Recognition of a salmonid laminin EGF-like domain by an antibody Fv

An aspartate in one of the target's loops, surrounded by backbone hydrogen bonds from the antibody, is the most distinctive residue of this site. The target is a laminin EGF-like domain-containing protein from Salmoninae, and the sequence shown may be only one domain of it. The binder is an Fv made of VH and VL chains. All structures and effects described here come from computation, and none from experiment.

Target sequence: MLCLCMPGYAGPQCARCAPGFYGNPMVIGSTCQPCHCHDNTDPNMLFSDCDGLTGECHSCMHNTAGTHCEICAPGFHGDAVTAKNCTSKTKRPLI

Starting design: VH: EVQLVESGGGLVKPGGSLKLSCTASGFTFSDYKMSWVRQTPEKRLEWVAFIGSEGSLKYYPDTVKGRFTISRDNAENTLYLQMSSLKSEDTAIYYCARIGSGQMEYWGLGTTLTVSS VL: DIQMTQSPSSLSASLGGRVTITCKASQDIDDQLAWYQHKPGKGPRLLIHYASYLAPGIPSRFSGSGSGRDYSFSISNLEPEDVATYYCLQTQNGVSFGAGTKLELK

Co-folded model of the target and the binder:
């Protein structure tokens, strides 16, 4: 009986993560996890929005940054995850 | 076991509105991006809408943009499609699908919308 | 927009035979291609993802190959349950389906 890859795994011998997942199955303790980008990635990358090994999100949008698009980009402030309101600091008084 | 169950289809007059639902079970719904796809009477498959796992990223083809709104309630494990200004060309079987492994890997059985006078 | 040209639109084959269906993309899609089976009254069923990998629970008599713009899907040892319409789908940029191929038995 041929073994098929578990969900989220792909490639010969299931040695890498499928698109939309990240991790390195060749490393003990690493499993393939869904990409976690907080809805802040490029809509043209609907099905695979992070690096398959590192989980680094591609093309953070909405003035966000960070490995998971989880913080506001330099020059912006707010809450990238819950309020989703990263706006320019240039509209605020200097301290 | 992954299950997706669509409901809310029916017969609607042109210009009308209808809201479809898709109830999900057998997986952590809030971890997955979701999509709606329709099959026309001509047996073509057409993508209709996409929603990110948190419900804020939404994307539509031009054919439905401005008329259809995808949404989700992660606490109720439910995906929605609000349709308005319906046209005869919107007549189709509507499927919800879970996005995983870079593809729409699990689909429901569909719910039928007919737009007719 | 990426256009997918699927050929043929229909075909007939004998039990135990082999069929091949092709999809050509209007631009390189980097193996971001899937093959689906669709039967009336059921949801589409994922057969092949990432151009050549079997989905969970799919028999090895289904296969996919290709790269760049040109992709192929084959069924060997054709069985009665394989009567269906088959679609390719690209997800490299947006979402585009092929027009479908209706498979019938002789």

Residues are numbered sequentially along each chain, without an antibody numbering scheme. Binder residues carry the prefix VH or VL, and all others belong to the target.

The aspartate is D39, and in the starting design it is held by the backbone of VH 53 to 57 in CDR-H2. Beside it, VH E54 forms a salt bridge with K84, while VH K33 forms one with D49. Nonpolar contacts from both chains gather around L46 and F47, and CDR-L2 lies along the target's N-terminal region. Each variant is built on the best design so far, called the reference, and compared with it.

1. VL Y53N is evaluated for its effect on binding, and the prediction is strongly favorable. The tyrosine, in CDR-L2, simply rests against G11. Asparagine hydrogen-bonds to the backbone of C3 and G11 and touches A10. Its neighbors also engage: VL Y50 reaches G11 and hydrogen-bonds to R16, and VL L54 pairs backbone to backbone with C3. A short amide can both donate and accept hydrogen bonds, which probably suits this exposed stretch of target backbone better than a bulky ring does. The variant becomes the reference.

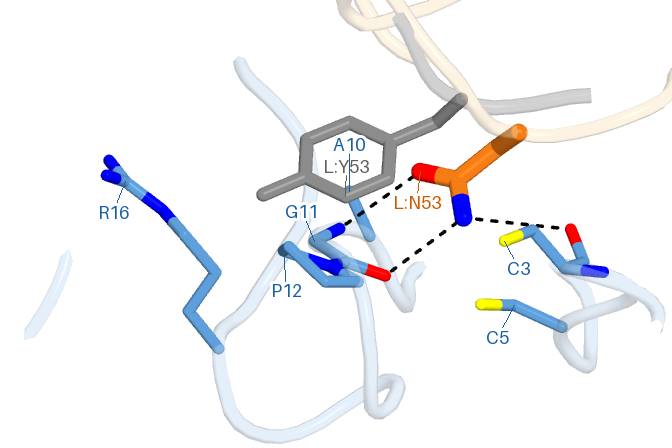
VL Y53N beside target C3, A10 and G11, with the old side chain in gray, the new one in orange and target residues in blue. Dashes in these pictures mark polar contacts in a single prediction; the text goes by what most predictions agree on, which may be fewer bonds.

2. VH G102S seems, in the model, to hurt binding. The glycine, in CDR-H3, makes a backbone-to-backbone hydrogen bond with P19. Serine loses that bond and only grazes A18, P19 and F47. VH S101 gains a contact with F21, but VH Y59 loses L46 and VL V95 loses F47. Glycine allows conformations and close approaches that are difficult for other residues, and the bond to P19 may depend on this freedom. Glycine is retained.

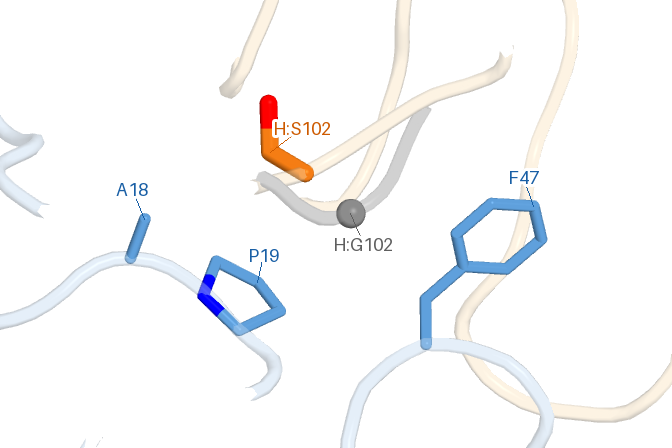
VH G102S with target A18, P19 and F47.

3. Predicted binding after VH Y59L + VL S52M improves. In CDR-H2, the reference tyrosine lies against P43 and L46 and hydrogen-bonds to N44, whereas leucine keeps to van der Waals contact with P43 and N44. In CDR-L2, serine scarcely reaches C3, while the longer, flexible methionine extends over G11 and P12. The added nonpolar coverage is a plausible source of the gain, but the effects of the two substitutions cannot be separated here. Both are carried forward.

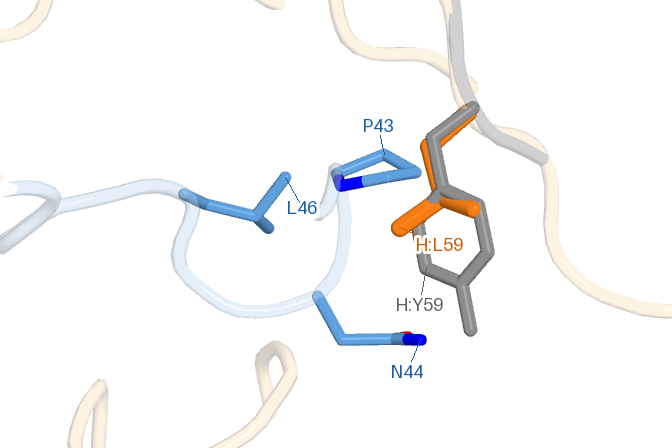
VH Y59L with target P43, N44 and L46.

4. In terms of predicted binding, the VL Y50L variant is impaired. This CDR-L2 tyrosine spans A10, G11, R16 and P19 and hydrogen-bonds to R16. Leucine keeps only the contact with P19. The contacts of VL Q32 with P19, VL M52 with G11 and VH L59 with N44 also lapse, although VH S101 gains a backbone bond to P19. The position appears to call for the broad face and polar tip of tyrosine, neither of which leucine offers. The reference is unchanged.

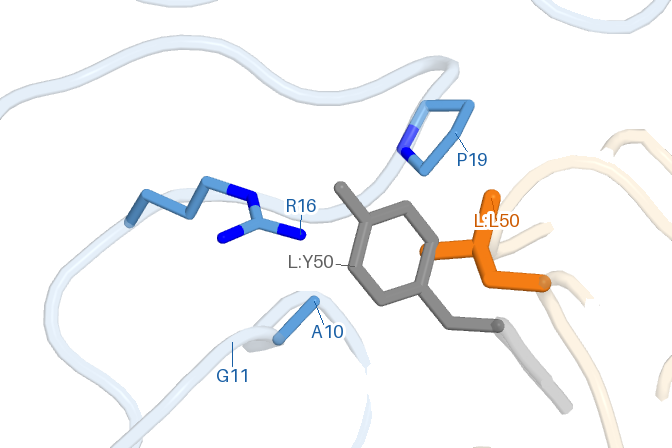
VL Y50L with target A10, G11, R16 and P19.

5. For VH L57N + VL L54I, the computed verdict on binding is favorable. Asparagine at VH 57 preserves the leucine's backbone bond to D39 and its contacts with D39 and P43. It adds hydrogen bonds to the backbone of D39 and T41 and to H62. Isoleucine at VL 54 meets C3 just as leucine does, through a backbone bond and close contact. Elsewhere, VH E54 settles against K84 and VL M52 against C3, while VL Y50 loses P19. The new polar bonds suggest that asparagine is the main contributor, though this pair alone cannot establish it. Both substitutions enter the reference.

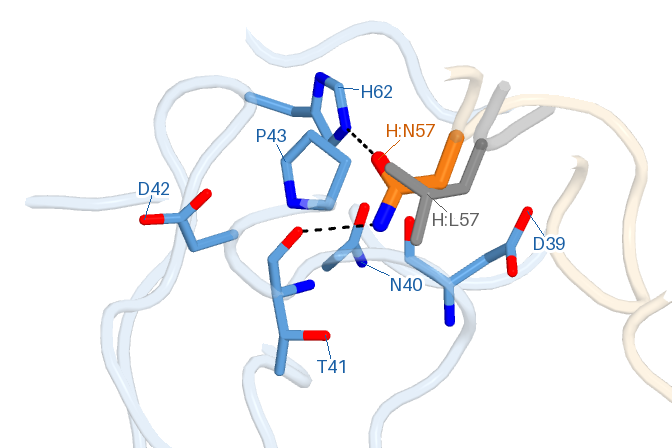
VH L57N with target D39, T41, P43 and H62.

6. VH N57L + VL M52S seems to hurt modelled binding severely. Both positions return to their starting residues. Leucine still touches D39 and P43 and keeps its backbone bond to D39, but it cannot make the side-chain bonds to the backbone of D39 and T41 or to H62. Serine gives up methionine's contacts with M1, C3, G11 and P12, leaving only a glancing approach to C3. Gains elsewhere, including a backbone bond from VL G94 to N44, do not compensate. The result supports keeping asparagine and methionine together, without showing how much each contributes, and both stay.

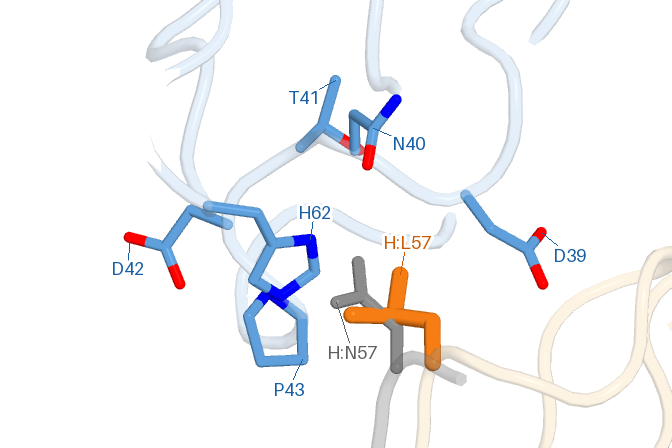
VH N57L with target D39, T41, P43 and H62.

7. After VH S53E, expected binding remains comparable. This CDR-H2 position bonds to D39 through its backbone, and glutamate does so just as serine does. The new carboxylate lies near that of D39, and VL M52 loses its contact with M1, with no clear net cost. The side chain probably matters little because the main chain supplies the interaction. With nothing gained, serine stays.

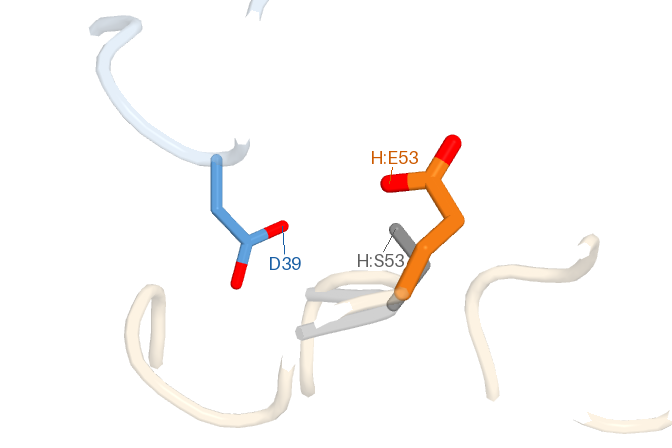
VH S53E with target D39.

8. The VL N53Y variant is greatly impaired in predicted binding. The restored tyrosine touches C3, A10 and G11 and hydrogen-bonds to the G11 backbone, but it lacks asparagine's bond to the C3 backbone. VL Y50 also loses G11, and VH L59 loses L46. New hydrogen bonds from VH E54 to H38 and from VH S101 to the G8 backbone do not rescue the variant. This reversal agrees with the first variant and suggests that the value of asparagine lies in bridging the backbone of C3 and G11. Asparagine is kept.

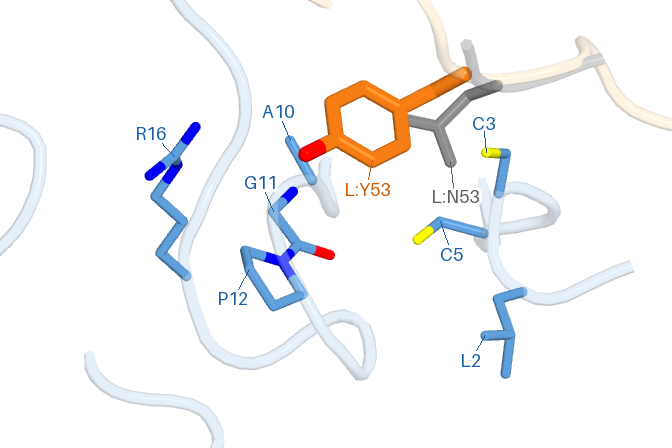
VL N53Y with target C3, A10 and G11.

9. When VH G52P is assessed for binding, the prediction is strongly unfavorable. The glycine leads into the CDR-H2 turn and makes only slight contact with D39. Proline presses against D39, but the backbone bonds from VH S53 and VH G55 to that residue disappear. VH E54 loses its contact with H38 and brings its negative charge close to D39. The rigid ring probably distorts or crowds the turn that holds the aspartate, so a residue with little direct contact can still matter through the shape it allows. The variant is set aside.

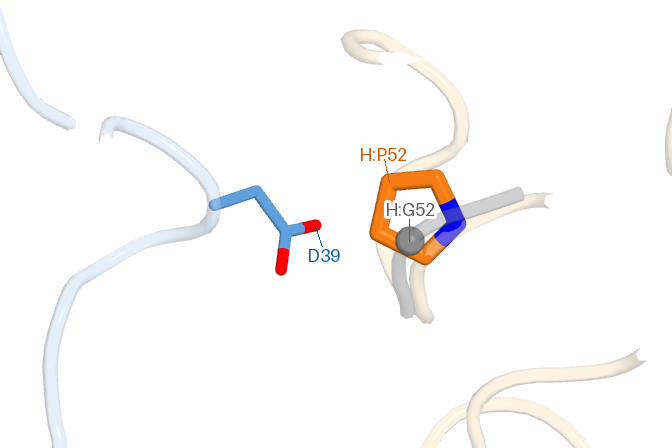
VH G52P with target D39.

10. VH F50Y seems not to matter for computed binding. Phenylalanine, at the base of CDR-H2, lies against L46. Tyrosine keeps this contact and extends to P43, while VH L59 loses its contact with L46. The added hydroxyl finds no hydrogen-bond partner on the target, and the contacts gained and lost may simply offset each other. The reference keeps phenylalanine.

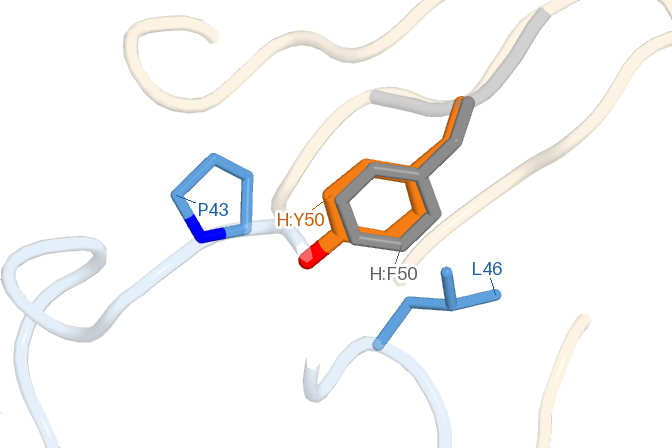
VH F50Y with target P43 and L46.

11. Modelled binding after VH F50G improves. With the ring gone, this position hardly touches L46, and VH L59 loses L46 as well. In their place, VH K33 and VH I99 close in on it. One reading is that an aromatic ring here, whether phenylalanine or tyrosine, takes up room that lets L46 sit deeper among other binder residues. The contacts only suggest this explanation, but they do show that a side chain touching the target can be dispensable. The variant becomes the reference.

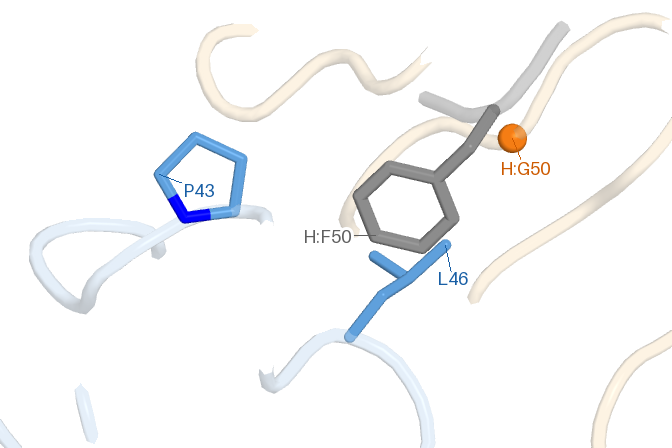
VH F50G with target P43 and L46.

12. As for predicted binding, the VH N57R variant is severely impaired. Arginine contacts D39, P43 and H62 and keeps a hydrogen bond to H62, but it loses asparagine's bonds to D39 and to the T41 backbone. It forms no salt bridge with D39, and the like charge of VH E54 moves close to that aspartate. Opposite charge alone is evidently insufficient. Taken with the leucine variants, this suggests a need for a compact polar group that can reach the target backbone. Asparagine remains.

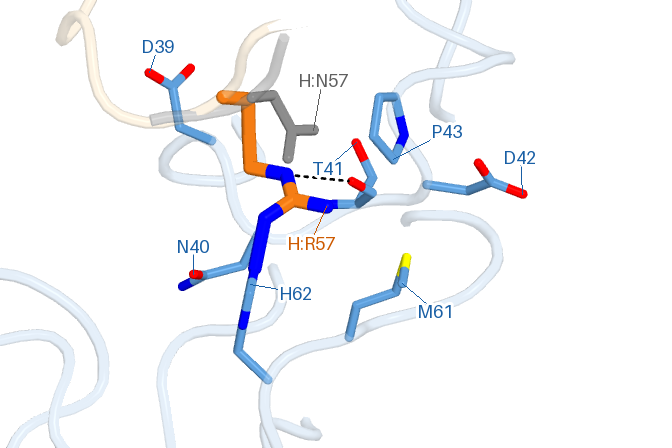
VH N57R with target D39, T41, P43 and H62.

13. VH S53N is examined for its effect on binding, and the computed call is neutral. Asparagine maintains the backbone bond to D39 and adds no contact of its own. VH I99 loses its contact with L46 without apparent penalty. Serine, glutamate and asparagine thus perform about equally, as expected of a position that works through its main chain. Serine is retained.

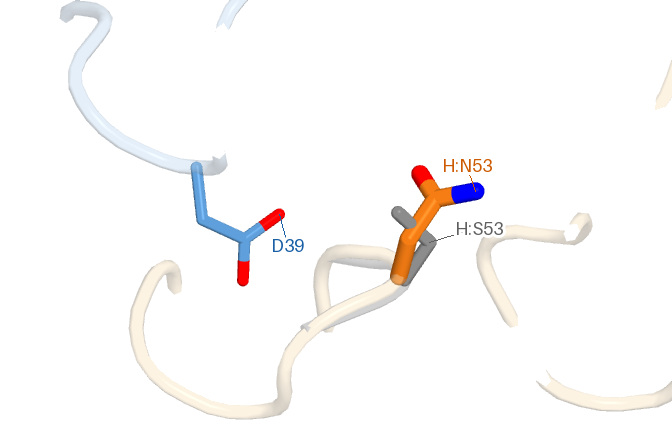
VH S53N with target D39.

14. VL V95Y appears to hurt predicted binding. Valine, in CDR-L3, is one of the residues surrounding F47, and tyrosine also touches F47 without gaining another partner. VH I99 loses L46, but the same loss is tolerated in the preceding variant, so the contacts do not explain the decline well. The larger ring may fit less comfortably beside F47. Valine stays.

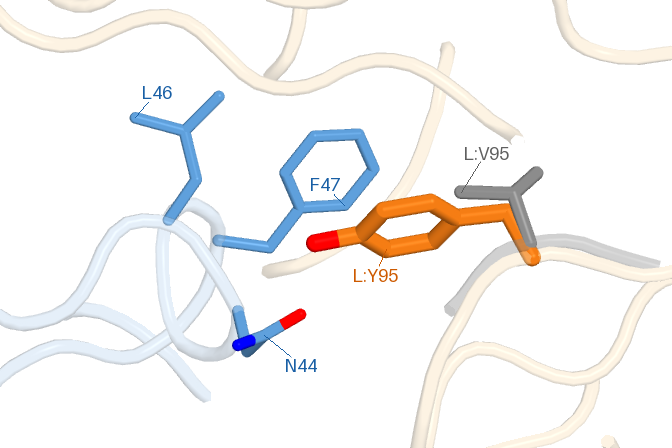
VL V95Y with target N44, L46 and F47.

15. Expected binding after VL I54L remains comparable. Both isomers lie against C3 and pair with it backbone to backbone, so the branching of the side chain seems unimportant. This result strengthens the inference that VH L57N accounts for the gain in variant 5. The reference keeps isoleucine.

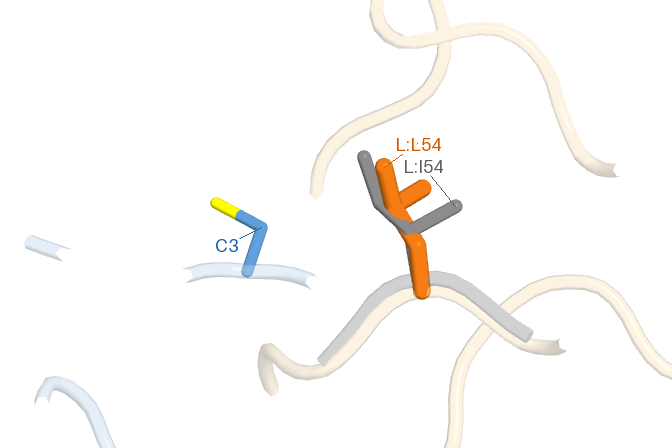
VL I54L with target C3.

The best design overall is variant 11, which carries VH F50G + L57N + Y59L and VL S52M + Y53N + L54I. It is predicted to bind far better than the starting design, and its interface is modelled with confidence.

Final design: VH: EVQLVESGGGLVKPGGSLKLSCTASGFTFSDYKMSWVRQTPEKRLEWVAGIGSEGSNKLYPDTVKGRFTISRDNAENTLYLQMSSLKSEDTAIYYCARIGSGQMEYWGLGTTLTVSS VL: DIQMTQSPSSLSASLGGRVTITCKASQDIDDQLAWYQHKPGKGPRLLIHYAMNIAPGIPSRFSGSGSGRDYSFSISNLEPEDVATYYCLQTQNGVSFGAGTKLELK

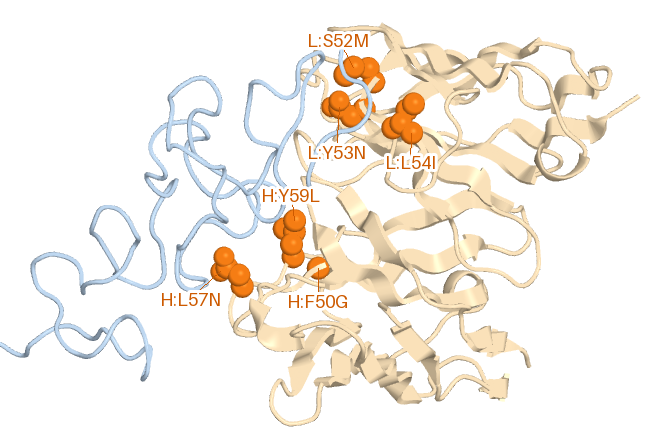
The whole final complex, with the target in pale blue, the binder in pale orange and the side chains that differ from the start as orange spheres.

The predictions favor a binder that meets this target's exposed backbone with short polar side chains. Asparagine is preferred at VL 53, where it bridges C3 and G11, and at VH 57, where it reaches the T41 backbone and H62. D39 is held by the main chain of the CDR-H2 turn, which fares better with glycine than proline at VH 52 and tolerates several polar residues at VH 53. Glycine is also favored at VH 102, next to P19, and at VH 50, where it seems to leave room for L46. The salt bridges of VH K33 with D49 and VH E54 with K84 persist in the final design, though neither is tested by substitution.

For close surface contact, the predictions favor tyrosine at VL 50 across R16 and P19, and valine at VL 95, which surrounds F47 together with VH I99, VH M104 and VL T91. Methionine at VL 52 and leucine at VH 59 are favored as a pair, and either leucine or isoleucine serves at VL 54. The choices to avoid are tyrosine at VL 53 or VL 95, leucine at VL 50, arginine and probably leucine at VH 57, and proline at VH 52 or serine at VH 102, both of which cost backbone hydrogen bonds in the model.